A phenylalanine near the end of the target chain sits in a β-strand, just past a loop rich in glutamate and proline, and the starting nanobody lays its CDR3 alongside it. The target is the Fe-S cluster assembly iron-binding protein IscA from Actinomycetes, possibly a single domain of it.

Target sequence: MLTIEPAAARAIVDLVASEGAAPEGGLRVQALAGSSPEQPMVTVSVSPSATEIDTVFVDEDTAARVFVDQATADVVDGRTLSLEEREPPRFAVR

Starting nanobody: QVQLVESGGGLAKPGGSLRLSCVATGTDISSFVSGWYRQAPGKDRELVAEIAFGRYKSYADSVKGRFTISRDDAKNAVYLQMSDLKSEDTAVYYCNIRPWAYIEPSRGGNDYWGQGTRVTVSS

All structures and binding effects described here come from computation, and none has been observed experimentally. Residues are numbered sequentially along each chain, not by an antibody scheme.

That phenylalanine is the target's F91. The binder's W100, Y102 and E104 form backbone hydrogen bonds along the F91 to V93 stretch, while CDR1 and CDR2 meet the target's P88. Each mutant is built on and compared with the template, the top-ranked design at that point. Changes are always in the binder.

## Mutant 1: S58N and R98W

S58 in CDR2 makes no lasting contact, and R98 in CDR3 only grazes the target's P88. The pair of changes is predicted to be neutral, so the template stands. W98 lies against the target's R86, P88 and R90, while N58 stays clear. The binder's D111 gains a salt bridge to R90, but its R55 leaves E19 and its Y102 loses a hydrogen bond to E84. Gains and losses may cancel.

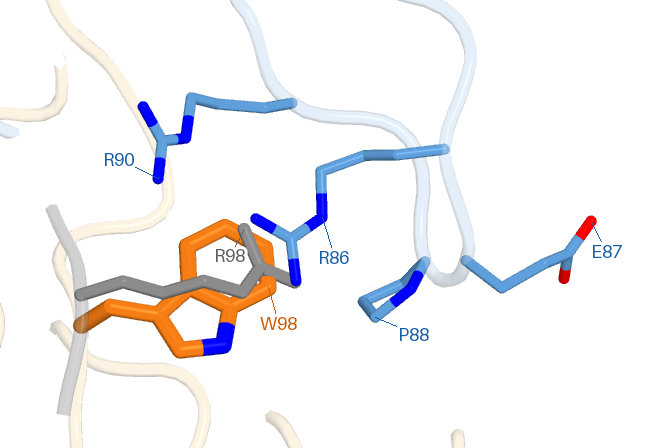
R98W beside the target's R86, E87, P88 and R90, with the old side chain gray, the new one orange and target residues blue. The close-ups each come from a single predicted structure, whose polar contacts are dashed; the text counts only contacts that most of the models share.

## Mutant 2: N110Y and D111S

Neither of these CDR3 residues has a steady contact with the target. The calculation favors the mutant, which becomes the template. Y110 rests on the target's L32 and M41 and hydrogen-bonds to the backbone of V42, while S111 touches nothing. The binder's P99 and A101 also reach T43. Tyrosine can cover a hydrophobic patch and satisfy a backbone group at once, a plausible source of the gain, though the two changes are not tested separately.

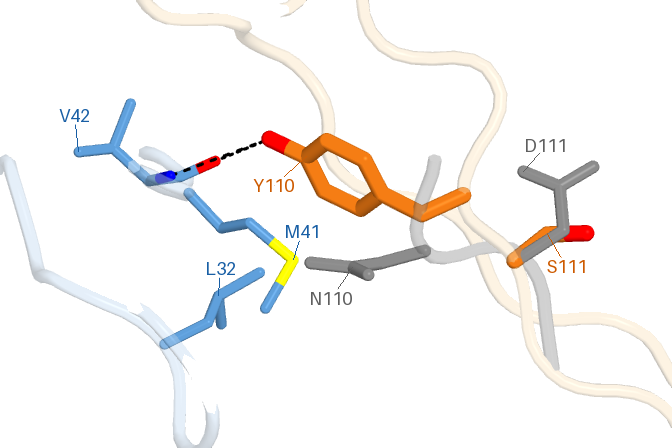
N110Y and D111S with the target's L32, M41 and V42, the old binder laid onto the new pose.

## Mutant 3: A101F and I103F

In CDR3, A101 sits against the target's T43, V44 and F91, and I103 nestles among P40, M41, V42, R79 and V93. Together the changes are predicted to be strongly deleterious, and neither is kept. The mutant cannot be placed reliably on the target. Both original side chains appear to point into the interface, where a phenyl ring may not fit without pushing the paired backbones apart.

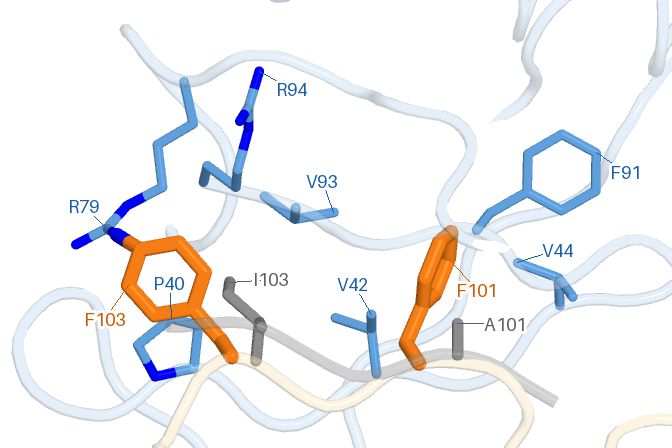
A101F and I103F among the target's P40, V42, V44, R79, F91 and V93.

## Mutant 4: Y102W and G108R

Y102 lies over the target's E84, R90 and A92 and hydrogen-bonds to E84. G108, further along CDR3, brushes R90. Predicted binding is about the same, and the template is unchanged. W102 keeps the bond to E84 and the backbone bonds to F91 and V93, trading contact with R90 for R94. R108 finds no partner. Position 102 seems to have room for either aromatic hydrogen-bond donor.

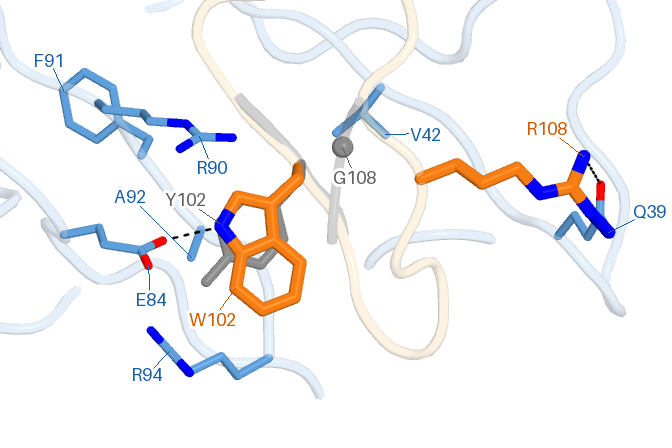
Y102W and G108R near the target's E84, R90, F91, A92 and R94.

## Mutant 5: A101Y and I103R

These changes replace the methyl group against the target's T43, V44 and F91 and the branched side chain between V42 and V93. The mutant ranks far lower and is dropped. No trustworthy bound structure emerges. Tyrosine again brings bulk to position 101, and arginine puts a positive charge in a largely hydrophobic pocket bordered by the target's R79. Either could be responsible.

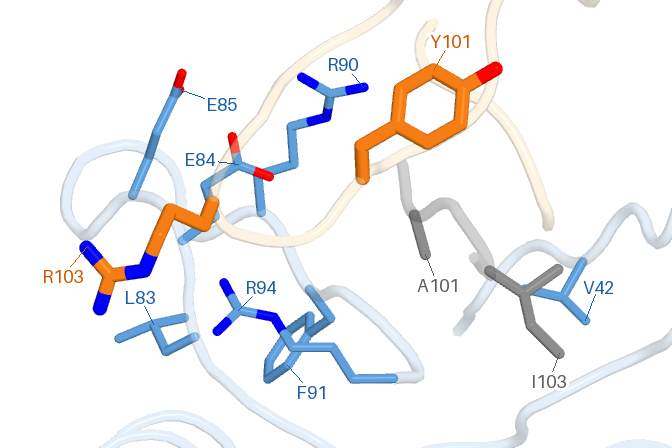
I103R and A101Y laid onto the earlier design's pose, with the target's V42, E84, R90, F91 and R94.

## Mutant 6: P105W and S106L

P105 in CDR3 leans on the target's P40, which S106 touches only lightly. The calculation strongly disfavors the pair, and the template stays. The binding geometry becomes too uncertain to assign contacts. Proline may help turn CDR3 away from the target's strand, or the larger side chains may simply crowd P40.

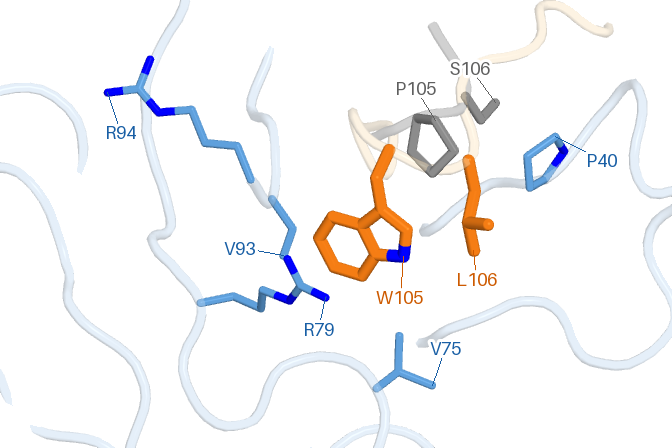
P105W and S106L near the target's P40, V75, R79, V93 and R94.

## Mutant 7: F32S and F53V

F32 in CDR1 just reaches the target's L32, whereas F53 in CDR2 covers L15, V44, S45 and V46. Predicted binding is much weaker, so both phenylalanines remain. The model gives no dependable placement for this mutant. F53 has the broader contact, making its lost ring the likelier cause, but F32 could also support the binder's own loops.

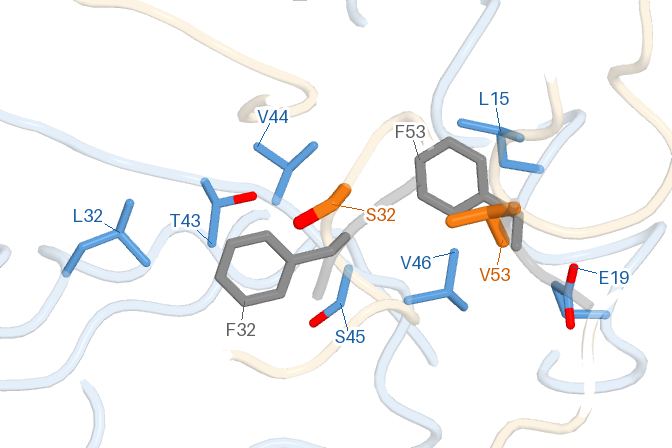
F53V and F32S with the target's L15, L32, V44, S45 and V46.

## Mutant 8: S31G and W100R

S31 in CDR1 hydrogen-bonds through its backbone to the target's T43. W100 contacts V44, P88 and P89 and forms hydrogen bonds with T43, P89 and F91. The changes are predicted to stabilize the complex, and both enter the template.

G31 keeps the bond to T43. R100 retains the backbone pairing with F91, forms a salt bridge with E85 and bonds to the backbone of P88 and P89, despite lying close to the positive R90. The binder's A52 and F53 now meet P88 and P89 respectively, with F53 leaving S45 and V46. A polar residue at 100 may suit the exposed backbone here and give CDR2 room to settle, although G31 may share the credit.

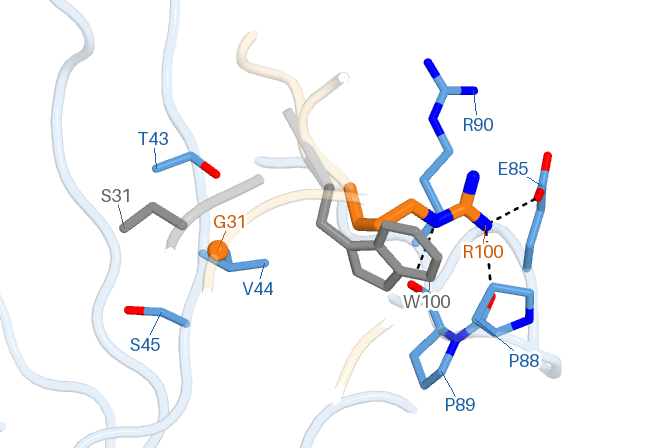
W100R and S31G with the target's T43, V44, E85, P88, P89 and R90.

## Mutant 9: P99G and G109A

Within CDR3, P99 rests on the target's T43 and G109 makes glancing contact with R90. This mutant is predicted to be highly deleterious and is set aside. Neither new residue holds a contact. The binder's G31 loses its bond to T43, and R100 loses its links to E85 and the P88 backbone. Removing proline's rigidity or glycine's freedom could reshape the loop, which would explain losses beyond the changed positions.

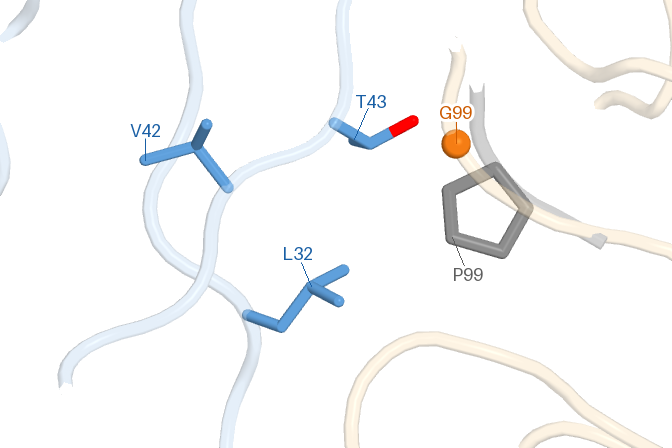
P99G beside the target's L32, V42 and T43.

## Mutant 10: I103L and P105T

I103 occupies the pocket formed by the target's P40, M41, V42, R79 and V93, and P105 adjoins P40. The mutant ranks lower, leaving the template in place. L103 stays in the pocket but exchanges M41 for V75, and T105 only skims R79. The binder's E104 loses its backbone bond to R79, and G31 and P99 lose hold of T43. Isoleucine's shape, the proline, or both may keep this segment aligned.

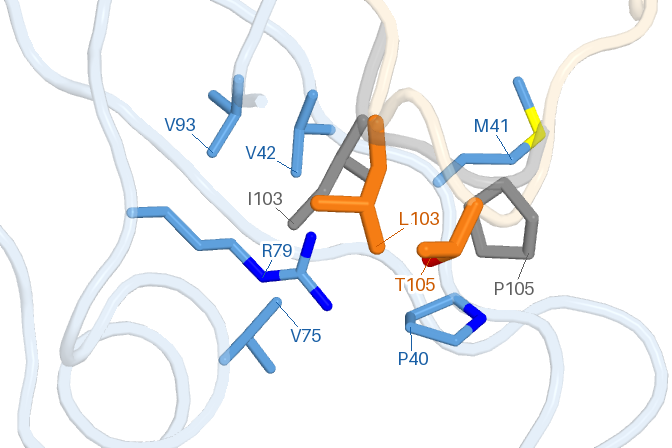
I103L and P105T among the target's P40, M41, V42, V75, R79 and V93.

## Mutant 11: R55I and R100N

R55 in CDR2 touches the target's helical S18. R100 pairs with E85, bonds to the backbone of P88 and P89, and lies against R90. Predicted binding is stronger, and this mutant becomes the template.

I55 has only slight contact with S18. N100 hydrogen-bonds to T43 and the backbone of V44 and stays paired with F91. The binder's E104 gains a salt bridge to R94, while Y110 loses its bond to V42. The E85 salt bridge is evidently dispensable in the model. A short, neutral polar residue may fit better by avoiding repulsion from R90, though a contribution from I55 cannot be excluded.

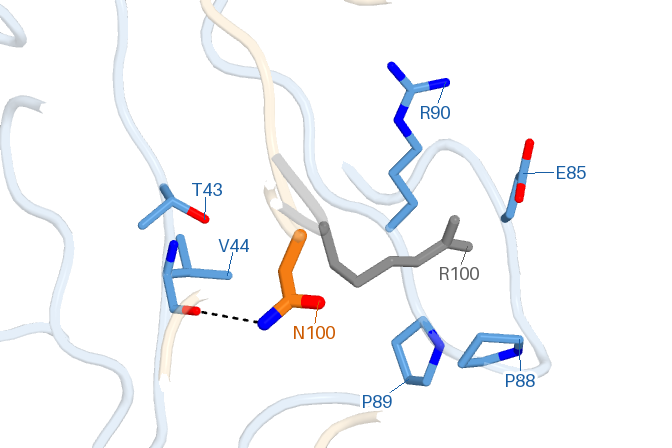
R100N with the target's T43, V44, E85, P88, P89 and R90.

## Mutant 12: Y56E and I103L

Y56 in CDR2 lies across the target's E87, P88 and P89, and I103 fills its pocket beside V42 and V93. The pair is predicted to destabilize the complex severely and is not retained. E56 leaves the loop and barely reaches L15, while L103 again shifts from M41 toward V75. The binder's A52 and F53 also lose P88 and P89. Glutamate offers no ring to stack on prolines and may be repelled by E87, but leucine could account for part of the drop.

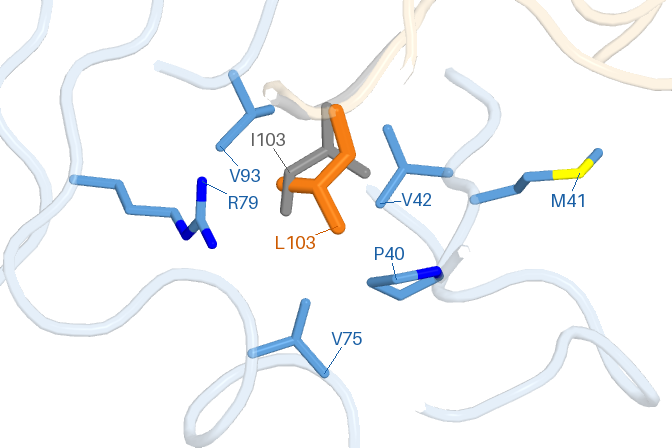
I103L among the target's P40, M41, V42, V75, R79 and V93.

## Mutant 13: F53Y and Y56H

F53 now contacts the target's L15, V44 and P89, next to Y56 on E87, P88 and P89. The calculation shows no clear preference, so the template is kept. Y53 trades V44 for P88 and hydrogen-bonds to the backbone of P89. H56 gives up E87 but still covers both prolines. Keeping a flat ring at each position probably preserves what matters most.

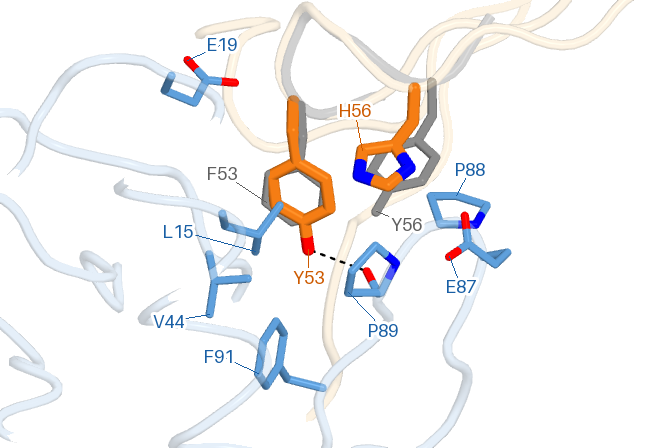
F53Y and Y56H with the target's L15, V44, E87, P88 and P89.

## Mutant 14: Y56V and R107G

Y56 covers the target's E87 to P89 stretch, and R107 in CDR3 sits near the similarly charged R94. The changes are disfavored by the calculation and go no further. V56 scarcely reaches P88, G107 makes no contact, and the binder's G31 and N100 lose their bonds to T43. Any relief from charge repulsion seems outweighed, perhaps by the missing ring at 56 or by a more flexible CDR3.

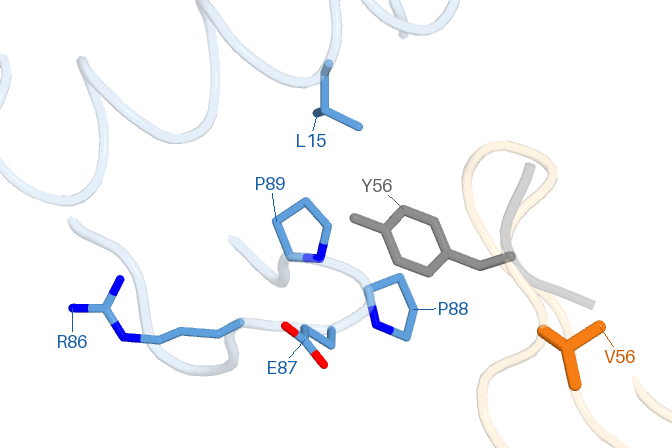
Y56V near the target's L15, R86, E87, P88 and P89.

## Mutant 15: F32Y and E104F

F32 contacts the target's L32. E104 forms backbone bonds with R79 and V93 and a salt bridge with R94. Predicted binding is weaker, and the template holds. F104 keeps the backbone bonds and still lies against R94, but cannot pair with its charge. Y32 moves from L32 to T43, which loses its bonds to the binder's G31 and N100. Either disturbance could explain the result.

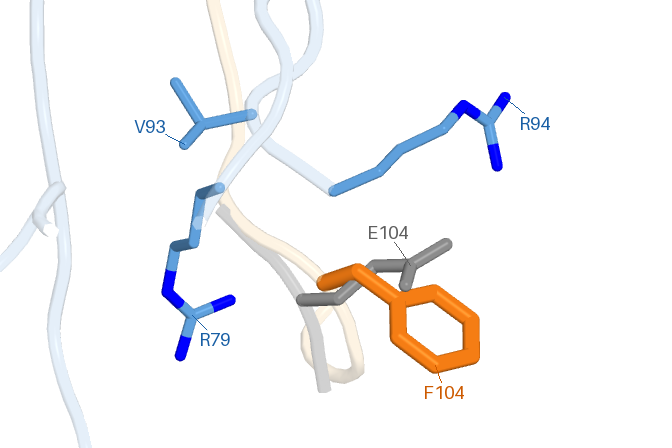
E104F with the target's R79, V93 and R94.

## Mutant 16: G26D and F53V

G26 in CDR1 has no stable target contact, while F53 bridges the target's L15, V44 and P89. The mutant ranks far lower and is discarded. D26 remains out of contact, and V53 reaches only V44. The binder's G31, F32 and Y56 lose T43, L32 and E87, respectively. Both mutants carrying F53V fare very poorly, suggesting that valine is too short to span this surface, though D26 could also alter the shape of CDR1.

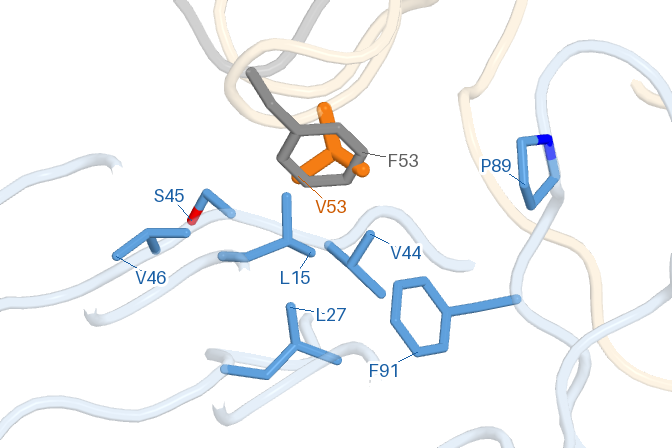
F53V with the target's L15, V44, S45, V46, P89 and F91.

## What the predictions favor

The best design is mutant 11, which carries S31G, R55I, W100N, N110Y and D111S relative to the start. It ranks far higher than the starting nanobody, and its interface is modelled with confidence.

Final sequence: QVQLVESGGGLAKPGGSLRLSCVATGTDISGFVSGWYRQAPGKDRELVAEIAFGIYKSYADSVKGRFTISRDDAKNAVYLQMSDLKSEDTAVYYCNIRPNAYIEPSRGGYSYWGQGTRVTVSS

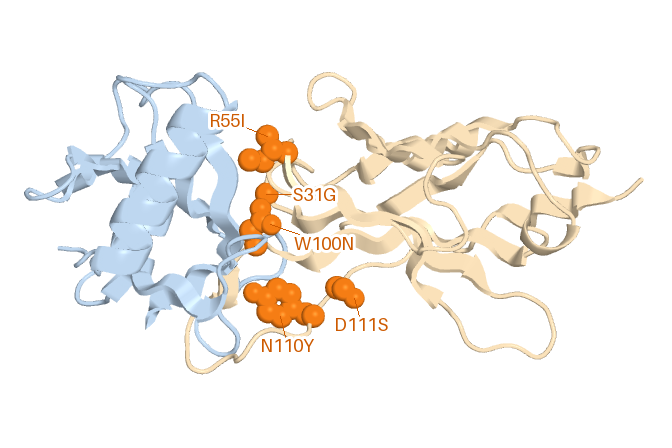
The final complex, with the target pale blue, the binder pale orange and side chains that differ from the start as orange spheres.

The predictions favor a CDR3 that pairs its backbone with the target's F91 to V93 strand through binder positions 100, 102 and 104. The favored side chains are a short polar asparagine at 100, a small alanine at 101, tyrosine or tryptophan at 102 for the target's E84, isoleucine at 103 for the pocket by V42 and V93, and glutamate at 104 for R94. Around this core, the higher-ranking designs keep prolines at 99 and 105, tyrosine at 110 over the target's L32 and M41, and phenylalanine at 32, also by L32. In CDR2, they have aromatic rings at 53 and 56 to cover the target's L15, P88 and P89.

The calculations argue against bulk at 101, bulk or charge at 103, removing either CDR3 proline, and replacing the CDR2 rings with small or acidic side chains. Many disfavored mutants also lose hydrogen bonds to the target's T43, so those appear worth preserving. Because every change was tested with a partner, each of these preferences remains an inference.